How do you grip a helical surface that mixes grease with charge? On our target, the plasmid stabilization system protein ParE from Eubacteriales, leucines and isoleucines lie among acidic and basic side chains. A binder has to cover the former while finding partners for the latter.

The target: MDFDYKVFVTDDAEADLDRFIKYLIEVKMNKQAARNVLDDYDATIERLSIVAGSLKLVDDEDLANLGYRKIRFMKHRYFLLYRVEDDTAIVDAIFHDLQDYENVFKEQHDIH

Our starting design, an 87-residue minibinder: STKPLHLLVALLNNTDKLKAGETPESIAEMRKAAKDFGLNDEEIDKTVYEVLKGVKNGEETFDIVKKLLKALPALEPVREKFEKQFN

Predicted structure:
Amino acid sequence: MDFDYKVFVTDDAEADLDRFIKYLIEVKMNKQAARNVLDDYDATIERLSIVAGSLKLVDDEDLANLGYRKIRFMKHRYFLLYRVEDDTAIVDAIFHDLQDYENVFKEQHDIH
Amino acid sequence: STKPLHLLVALLNNTDKLKAGETPESIAEMRKAAKDFGLNDEEIDKTVYEVLKGVKNGEETFDIVKKLLKALPALEPVREKFEKQFN
């Protein structure tokens, strides 16, 4: 079990983060909450760089077979959906806990 | 990287805080976020100056930040993020 990972965040995952931040600023009218979520994201990325290989695979069979794991934010109801290749944790998406992430991600990535 | 998004949110949030009178803390947070983004001291000073000027002139937060992002070439990635998010 490796304890130090490079973290690579895909363009899709950055777009997910952008959408959540936009929502907090424009819909919730709460720039401080947006700042707090970004801080939590940064802390979660740091934690992922240490523990990526130690976290369990997701429950969904198709995504688990592709190597997907998730890591939850420390103070907010978001998580990173990621996989490990060699010494790199690859973050492919960010979801809110209430989203149907298995079906959304499979549709977005044409997973059968 | 989140650096452009982080600076954008810091500028918006701390401009609101400056309007509300939280001056020493808001300046410190903007300076830190700008430094973390990679601005040099001169660019950081200009960033703070443009925000303070806009607040003194009674300008709206989004207009202050939009004008600032156009005035500093080093902030182009932040300006692009602003336009994508809020335009």
């Amino acid at each position: 079990m490796d304890f130090d990972y490079k973290v690579f965040v895909t363009d899709d995952a950055e777009a997910d983060l952008d959408r959540f931040i936009k929502y907090l600023i424009e819909v919730k009218m709460n720039k401080q909450a947006a700042r707090n979520v970004l801080d939590d994201y940064d802390a979660t990325i740091e934690r992922l760089s240490i523990v990526a290989g130690s976290l369990k695979l997701v429950d969904d069979e198709d995504l688990a077979n592709l190597g997907y794991r998730k890591i939850r934010f420390m103070k907010h109801r978001y998580f990173l959906l990621y996989r490990v290749e060699d010494d790199t944790a690859i973050v492919d998406a960010i979801f809110h806990d209430l989203q149907d992430y298995e079906n959304v991600f499979k549709e977005q990535h044409d997973i059968h | 990287s989140t650096k452009p998004l982080h600076l954008l949110v810091a500028l918006l949030n701390n401009t609101d805080k400056l309007k509300a009178g939280e001056t020493p803390e808001s300046i410190a947070e903007m300076r830190k976020a700008a430094k973390d983004f990679g601005l040099n001291d001169e660019e950081i000073d200009k960033t703070v100056y443009e925000v303070l000027k806009g607040v003194k002139n009674g300008e709206e937060t989004f207009d202050i930040v939009k004008k600032l992002l156009k005035a500093l070439p080093a902030l182009e990635p932040v300006r692009e993020k602003f336009e994508k998010q809020f335009n």

The binder lays helix 1 along the site, with helix 5 making contact nearby. Every structure and every change in binding you will see is predicted by computation, not measured.

## Trial 1: Q85L

We begin in helix 5, where binder Q85 rests against target D18 and hydrogen-bonds to its backbone. Here Q85L raises predicted binding by a wide margin, and we keep it.

Leucine gives up that bond but still touches D18, and its own backbone still bonds to target K22. Next door, binder K84 gains a salt bridge to D18. Perhaps leucine settles the helix end so that its neighbor can reach the acid.

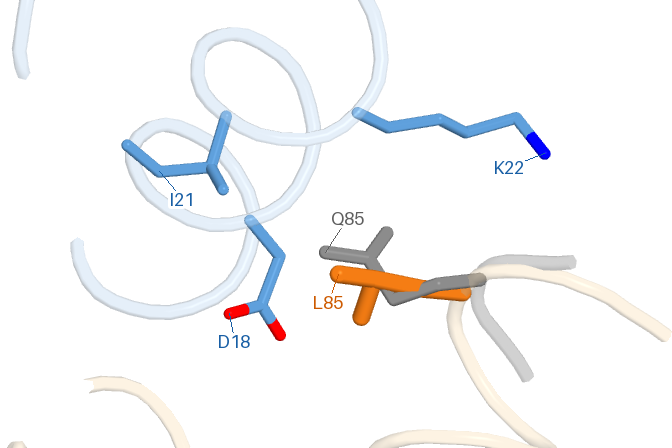
Q85L beside target D18, I21 and K22, with the old side chain gray, the new one orange and target residues blue. Only one of the repeated predictions is pictured each time, with dashes for its possible hydrogen bonds; only those that persist from model to model count as bonds in the text.

## Trial 2: D16E+F86A

Binder D16 forms a salt bridge with target K31, while binder F86 covers target I25 and E26. D16E+F86A seems to diminish predicted affinity severely, so we drop it.

The model cannot place this variant reliably. Losing the ring probably uncovers I25, and a longer acid may meet K31 less well, but we cannot separate the two.

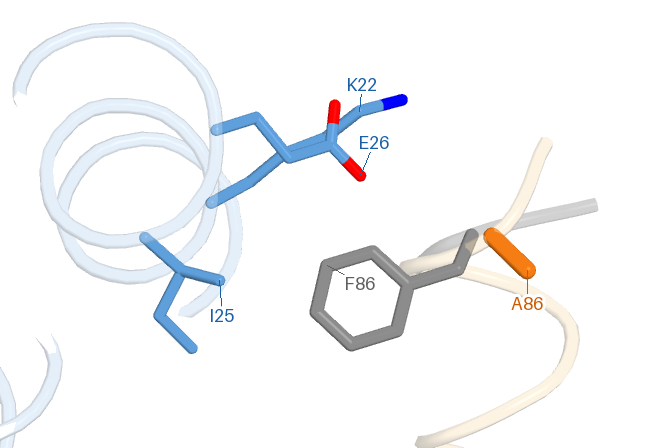
F86A with target K22, I25 and E26.

## Trial 3: N13E

Binder N13 lies against target K31 and Q32, hydrogen-bonding to the latter. For N13E, the computed effect is favorable for binding, and it joins the best design so far.

Glutamate still touches both residues and trades the hydrogen bonds for a salt bridge to target R35. Reaching the arginine apparently outweighs that loss, along with the contacts that binder K17 and F62 give up.

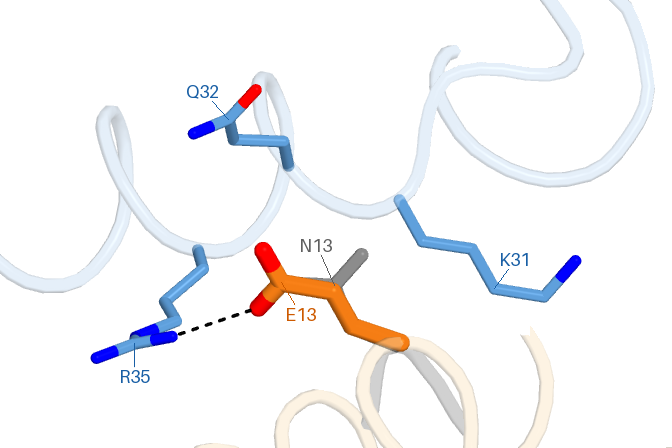
N13E with target K31, Q32 and R35.

## Trial 4: H6Q+D45N

Binder H6 now touches target L38 and D39 and hydrogen-bonds to D42; binder D45 has no lasting contact. Here H6Q+D45N raises predicted binding, and both swaps go forward.

Glutamine stays against L38 and bonds to both D39 and D42, as a flexible amide is well suited to do. N45 remains out of contact, but removing a negative charge could also help against an acidic target, so the credit stays shared.

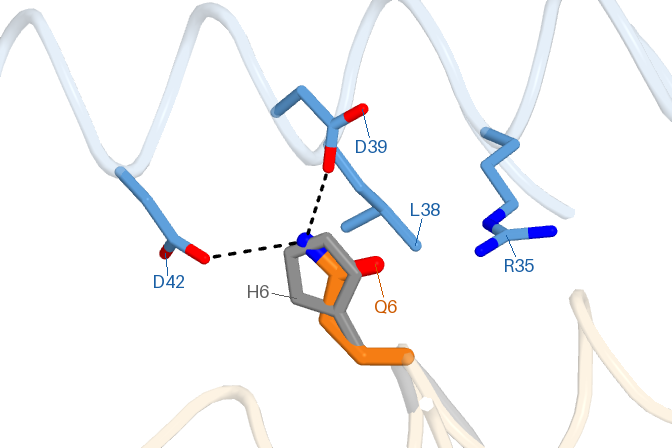
H6Q with target R35, L38, D39 and D42.

## Trial 5: L12I

Binder L12 leans on target K31. L12I seems to diminish modelled affinity sharply, and leucine stays.

Isoleucine touches the same lysine, so the contacts do not explain this. Possibly branching next to the backbone fits this helical position poorly.

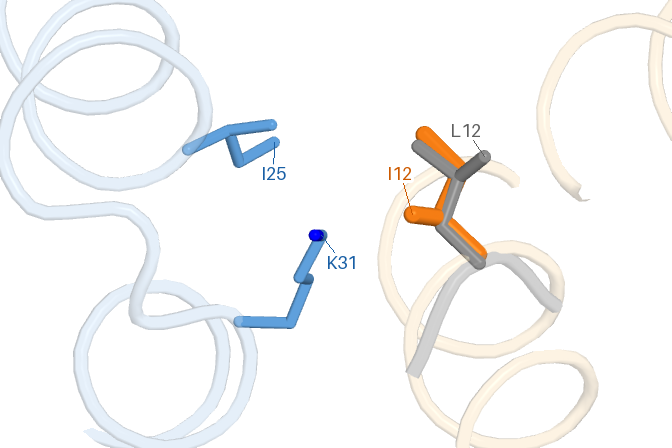
L12I with target I25 and K31.

## Trial 6: L85Y

Back to binder L85, which sits against target D18 and bonds through its backbone to K22. The predicted effect of L85Y is strongly unfavorable, and we discard it.

No trustworthy arrangement of the complex emerges. Since glutamine and leucine both fit, I suspect the rigid ring is too bulky.

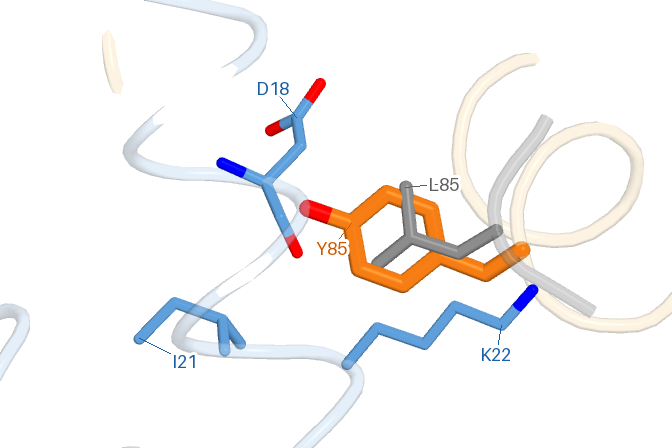
L85Y with target D18, I21 and K22.

## Trial 7: A10D+D16M

Binder A10 only grazes target R35, and binder D16 pairs with target K31. Here A10D+D16M lowers computed binding greatly, so neither swap stays.

D10 gains a salt bridge to R35, but binder E29 loses its own. Methionine touches K31 without matching its charge, and binder L5 slips off target L17. The new pairing may simply displace an old one while the K31 bridge goes unreplaced.

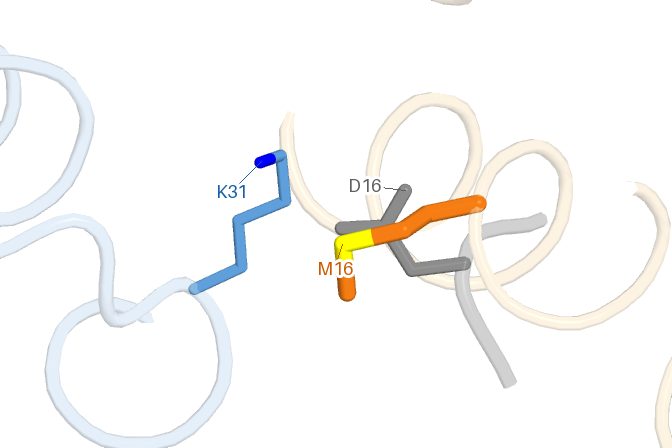
D16M with target K31.

## Trial 8: L5A+Q6W

Binder L5 covers the target's nonpolar patch of L17, I21 and L38, while binder Q6 bonds to target D39 and D42. L5A+Q6W seems to diminish predicted affinity steeply and is set aside.

Alanine reaches only L38. Tryptophan lies against target R35 and L38 and keeps the D39 bond, but loses D42. Neighboring contacts shuffle too, suggesting that a hollow beside a bulge reseats the helix.

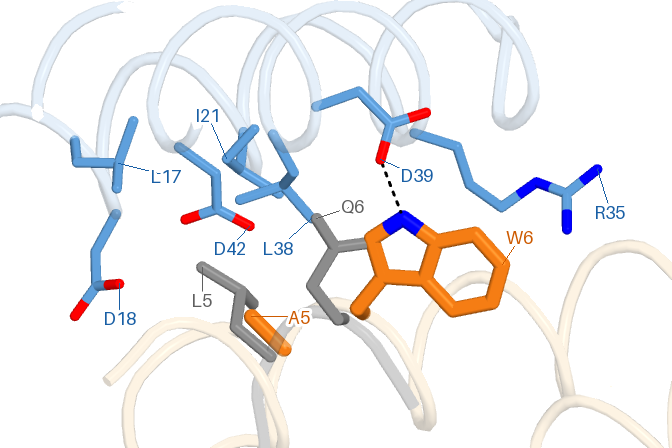
Q6W and L5A with target L17, D18, I21, R35, L38, D39 and D42.

## Trial 9: E13H+N14G

Binder E13 touches target K31 and Q32 and forms a salt bridge to R35, which binder N14 just brushes. The modelled effect of E13H+N14G is favorable, and this becomes the best design so far.

Histidine gives up the bridge, yet lies against all three residues and hydrogen-bonds to Q32. Glycine makes no stable contact. Meanwhile binder Q6 and E29 gain contacts with R35, and binder V9 reaches target I25. A closer overall fit may matter more than that charge pair, though either swap could be responsible.

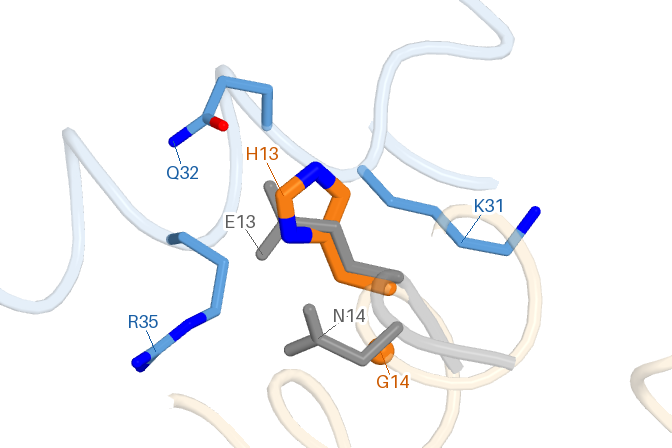
E13H and N14G with target K31, Q32 and R35.

## Trial 10: L12F+D16A

Binder L12 and D16 both touch target K31, with D16 supplying the opposite charge. Here L12F+D16A lowers predicted binding heavily, and we leave it behind.

Both new residues still touch K31, but the salt bridge is gone. Binder Q6 and A10 lose target R35, and binder V9 loses target I25. The missing charge, the larger ring or both may unsettle helix 1.

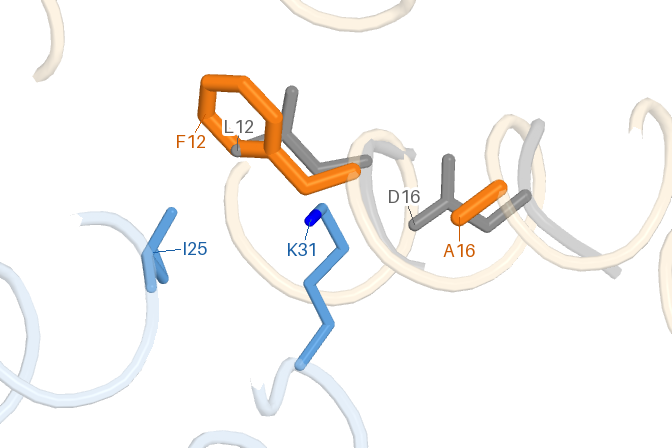
L12F and D16A with target I25 and K31.

## Trial 11: D41E+K66E

Binder D41, in helix 3, and K66, in helix 4, make no persistent contact with the target. D41E+K66E seems to diminish computed affinity drastically, so it is dropped.

The complex can no longer be modelled with confidence, and the contacts offer no explanation. The charge reversal might disturb the binder's fold or repel the acidic target.

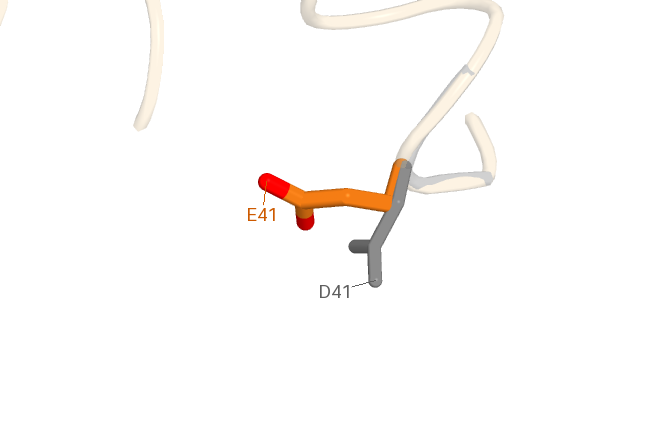
D41E laid onto the earlier design's pose, with no target residue close enough to draw.

## Trial 12: T2S+V9I

Binder T2 touches target Y41 and hydrogen-bonds to D42; binder V9 nestles among target I25, A34, R35 and L38. For T2S+V9I, the predicted effect is very unfavorable, and we keep neither.

Serine preserves threonine's contacts. Isoleucine adds target I21, but binder A10 loses target R35. An extra carbon in a snug spot may prop the helix away.

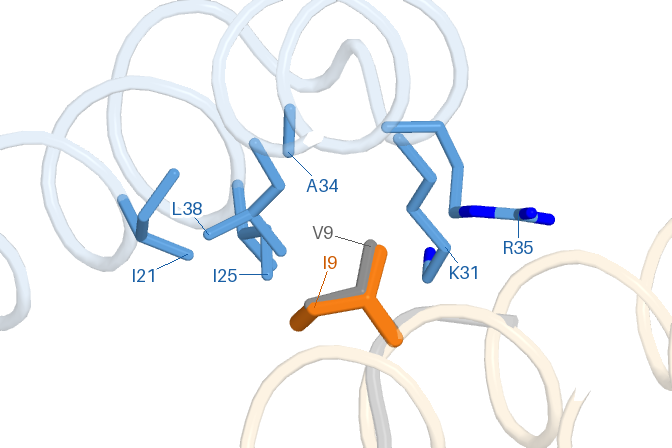
V9I with target I21, I25, K31, A34, R35 and L38.

## Trial 13: L5F+K17Q

Binder L5 covers target L17, I21 and L38, whereas binder K17 hardly reaches target Q32. Here L5F+K17Q lowers modelled binding substantially and is discarded.

The ring keeps the patch and extends to target D18, while glutamine loses touch. Further along, binder Q6, V9 and A10 each give up a contact. The patch may prefer something leucine-sized, though the lost lysine could matter too.

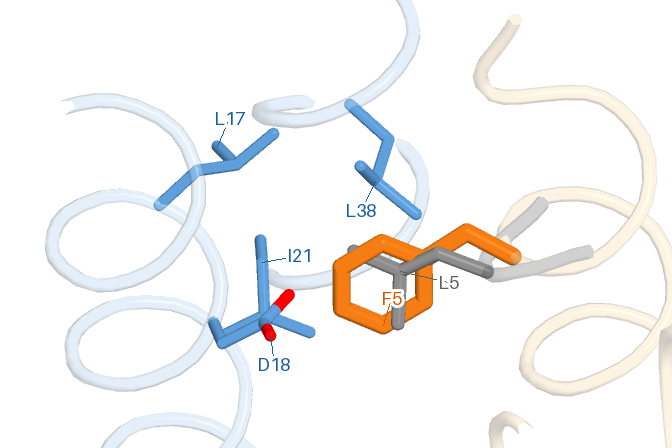
L5F with target L17, D18, I21 and L38.

## Trial 14: K17E+F62M

Both positions are peripheral: binder K17 skims target Q32, and binder F62 skims target I25 and K31. K17E+F62M seems to diminish predicted affinity markedly, so we move on without it.

Glutamate still skims Q32, methionine loses contact, and binder Q6, V9 and A10 loosen as before. Such faint contacts hardly explain so large a drop; F62 may support helix 1 from within the binder.

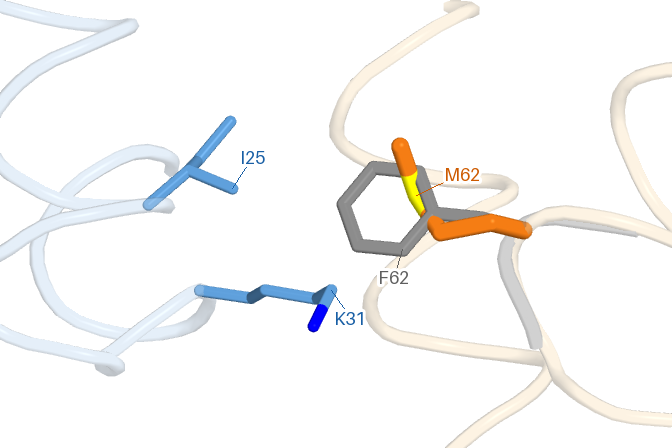
F62M with target I25 and K31.

## Trial 15: A10L+F62R

Binder A10 now rests against target R35, and F62 lies at the edge of target I25 and K31. The computed effect of A10L+F62R is unfavorable, and the best design so far stands.

Arginine gains a salt bridge to target E26, and leucine keeps touching R35. Around R35, however, binder H13 gains a hydrogen bond, Q6 loses one, E29 loses its close fit, and K17 brings a like charge near. That disturbance plausibly outweighs the gains.

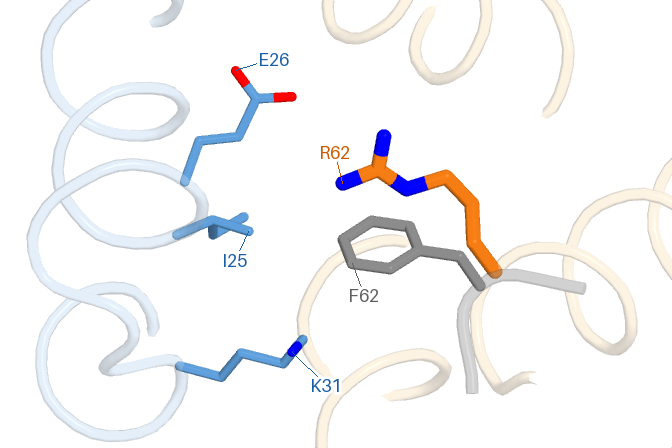
F62R with target I25, E26 and K31.

## Trial 16: T2S

Now we change only binder T2, the partner of target Y41 and D42. Here T2S keeps predicted binding about steady, and threonine stays.

Serine makes the same contacts, so the methyl group looks dispensable. That points to V9I as the likely cause of the loss in trial 12.

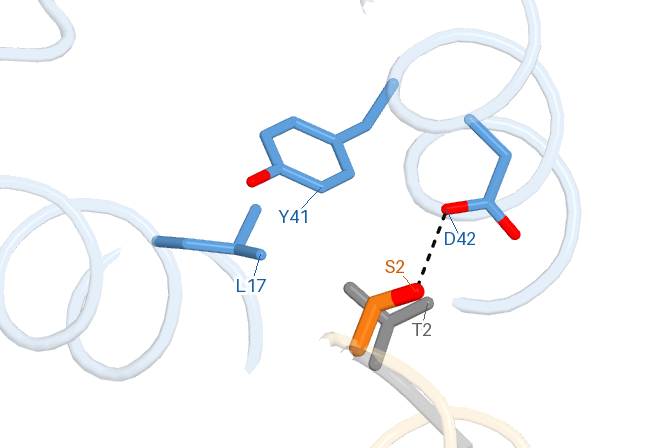
T2S with target L17, Y41 and D42.

## What this target asks for

The overall best comes from trial 9. It carries H6Q, N13H, N14G, D45N and Q85L, has a confidently modelled interface, and is predicted to bind far better than the start.

Its sequence: STKPLQLLVALLHGTDKLKAGETPESIAEMRKAAKDFGLNDEEINKTVYEVLKGVKNGEETFDIVKKLLKALPALEPVREKFEKLFN

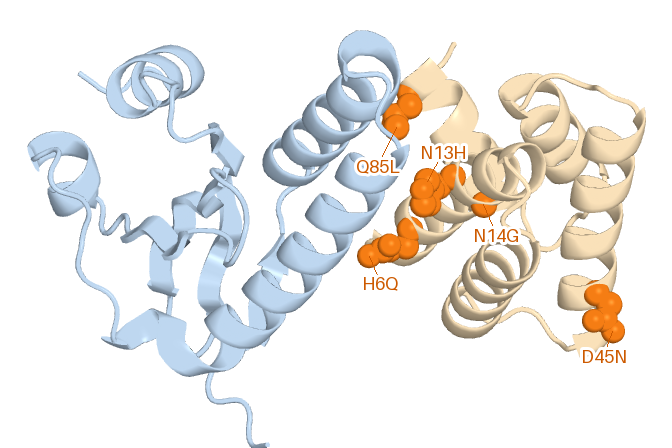
The final complex, with the target pale blue, the binder pale orange and side chains that differ from the start as orange spheres.

The predictions favor modestly sized nonpolar side chains along binder helix 1: L5 on target L17, I21 and L38, V9 beside target A34, and L12 against target K31. Around them they favor a small hydroxyl at binder position 2 for target D42, glutamine at 6 for target D39 and D42, and histidine at 13, tested with G14, for target Q32 and R35. Binder D16 and E29 supply acids for target K31 and R35.

In helix 5, the favored arrangement has leucine at 85, binder K81 and K84 pairing with target D18, and binder F86 covering target I25.

The predictions argue against isoleucine at binder positions 9 and 12, tyrosine at 85, and probably resizing L5. Every variant that replaces D16 or F62 fares worse, though always alongside another swap. Above all, they favor preserving the fit of the whole helix over adding a contact at its neighbors' expense.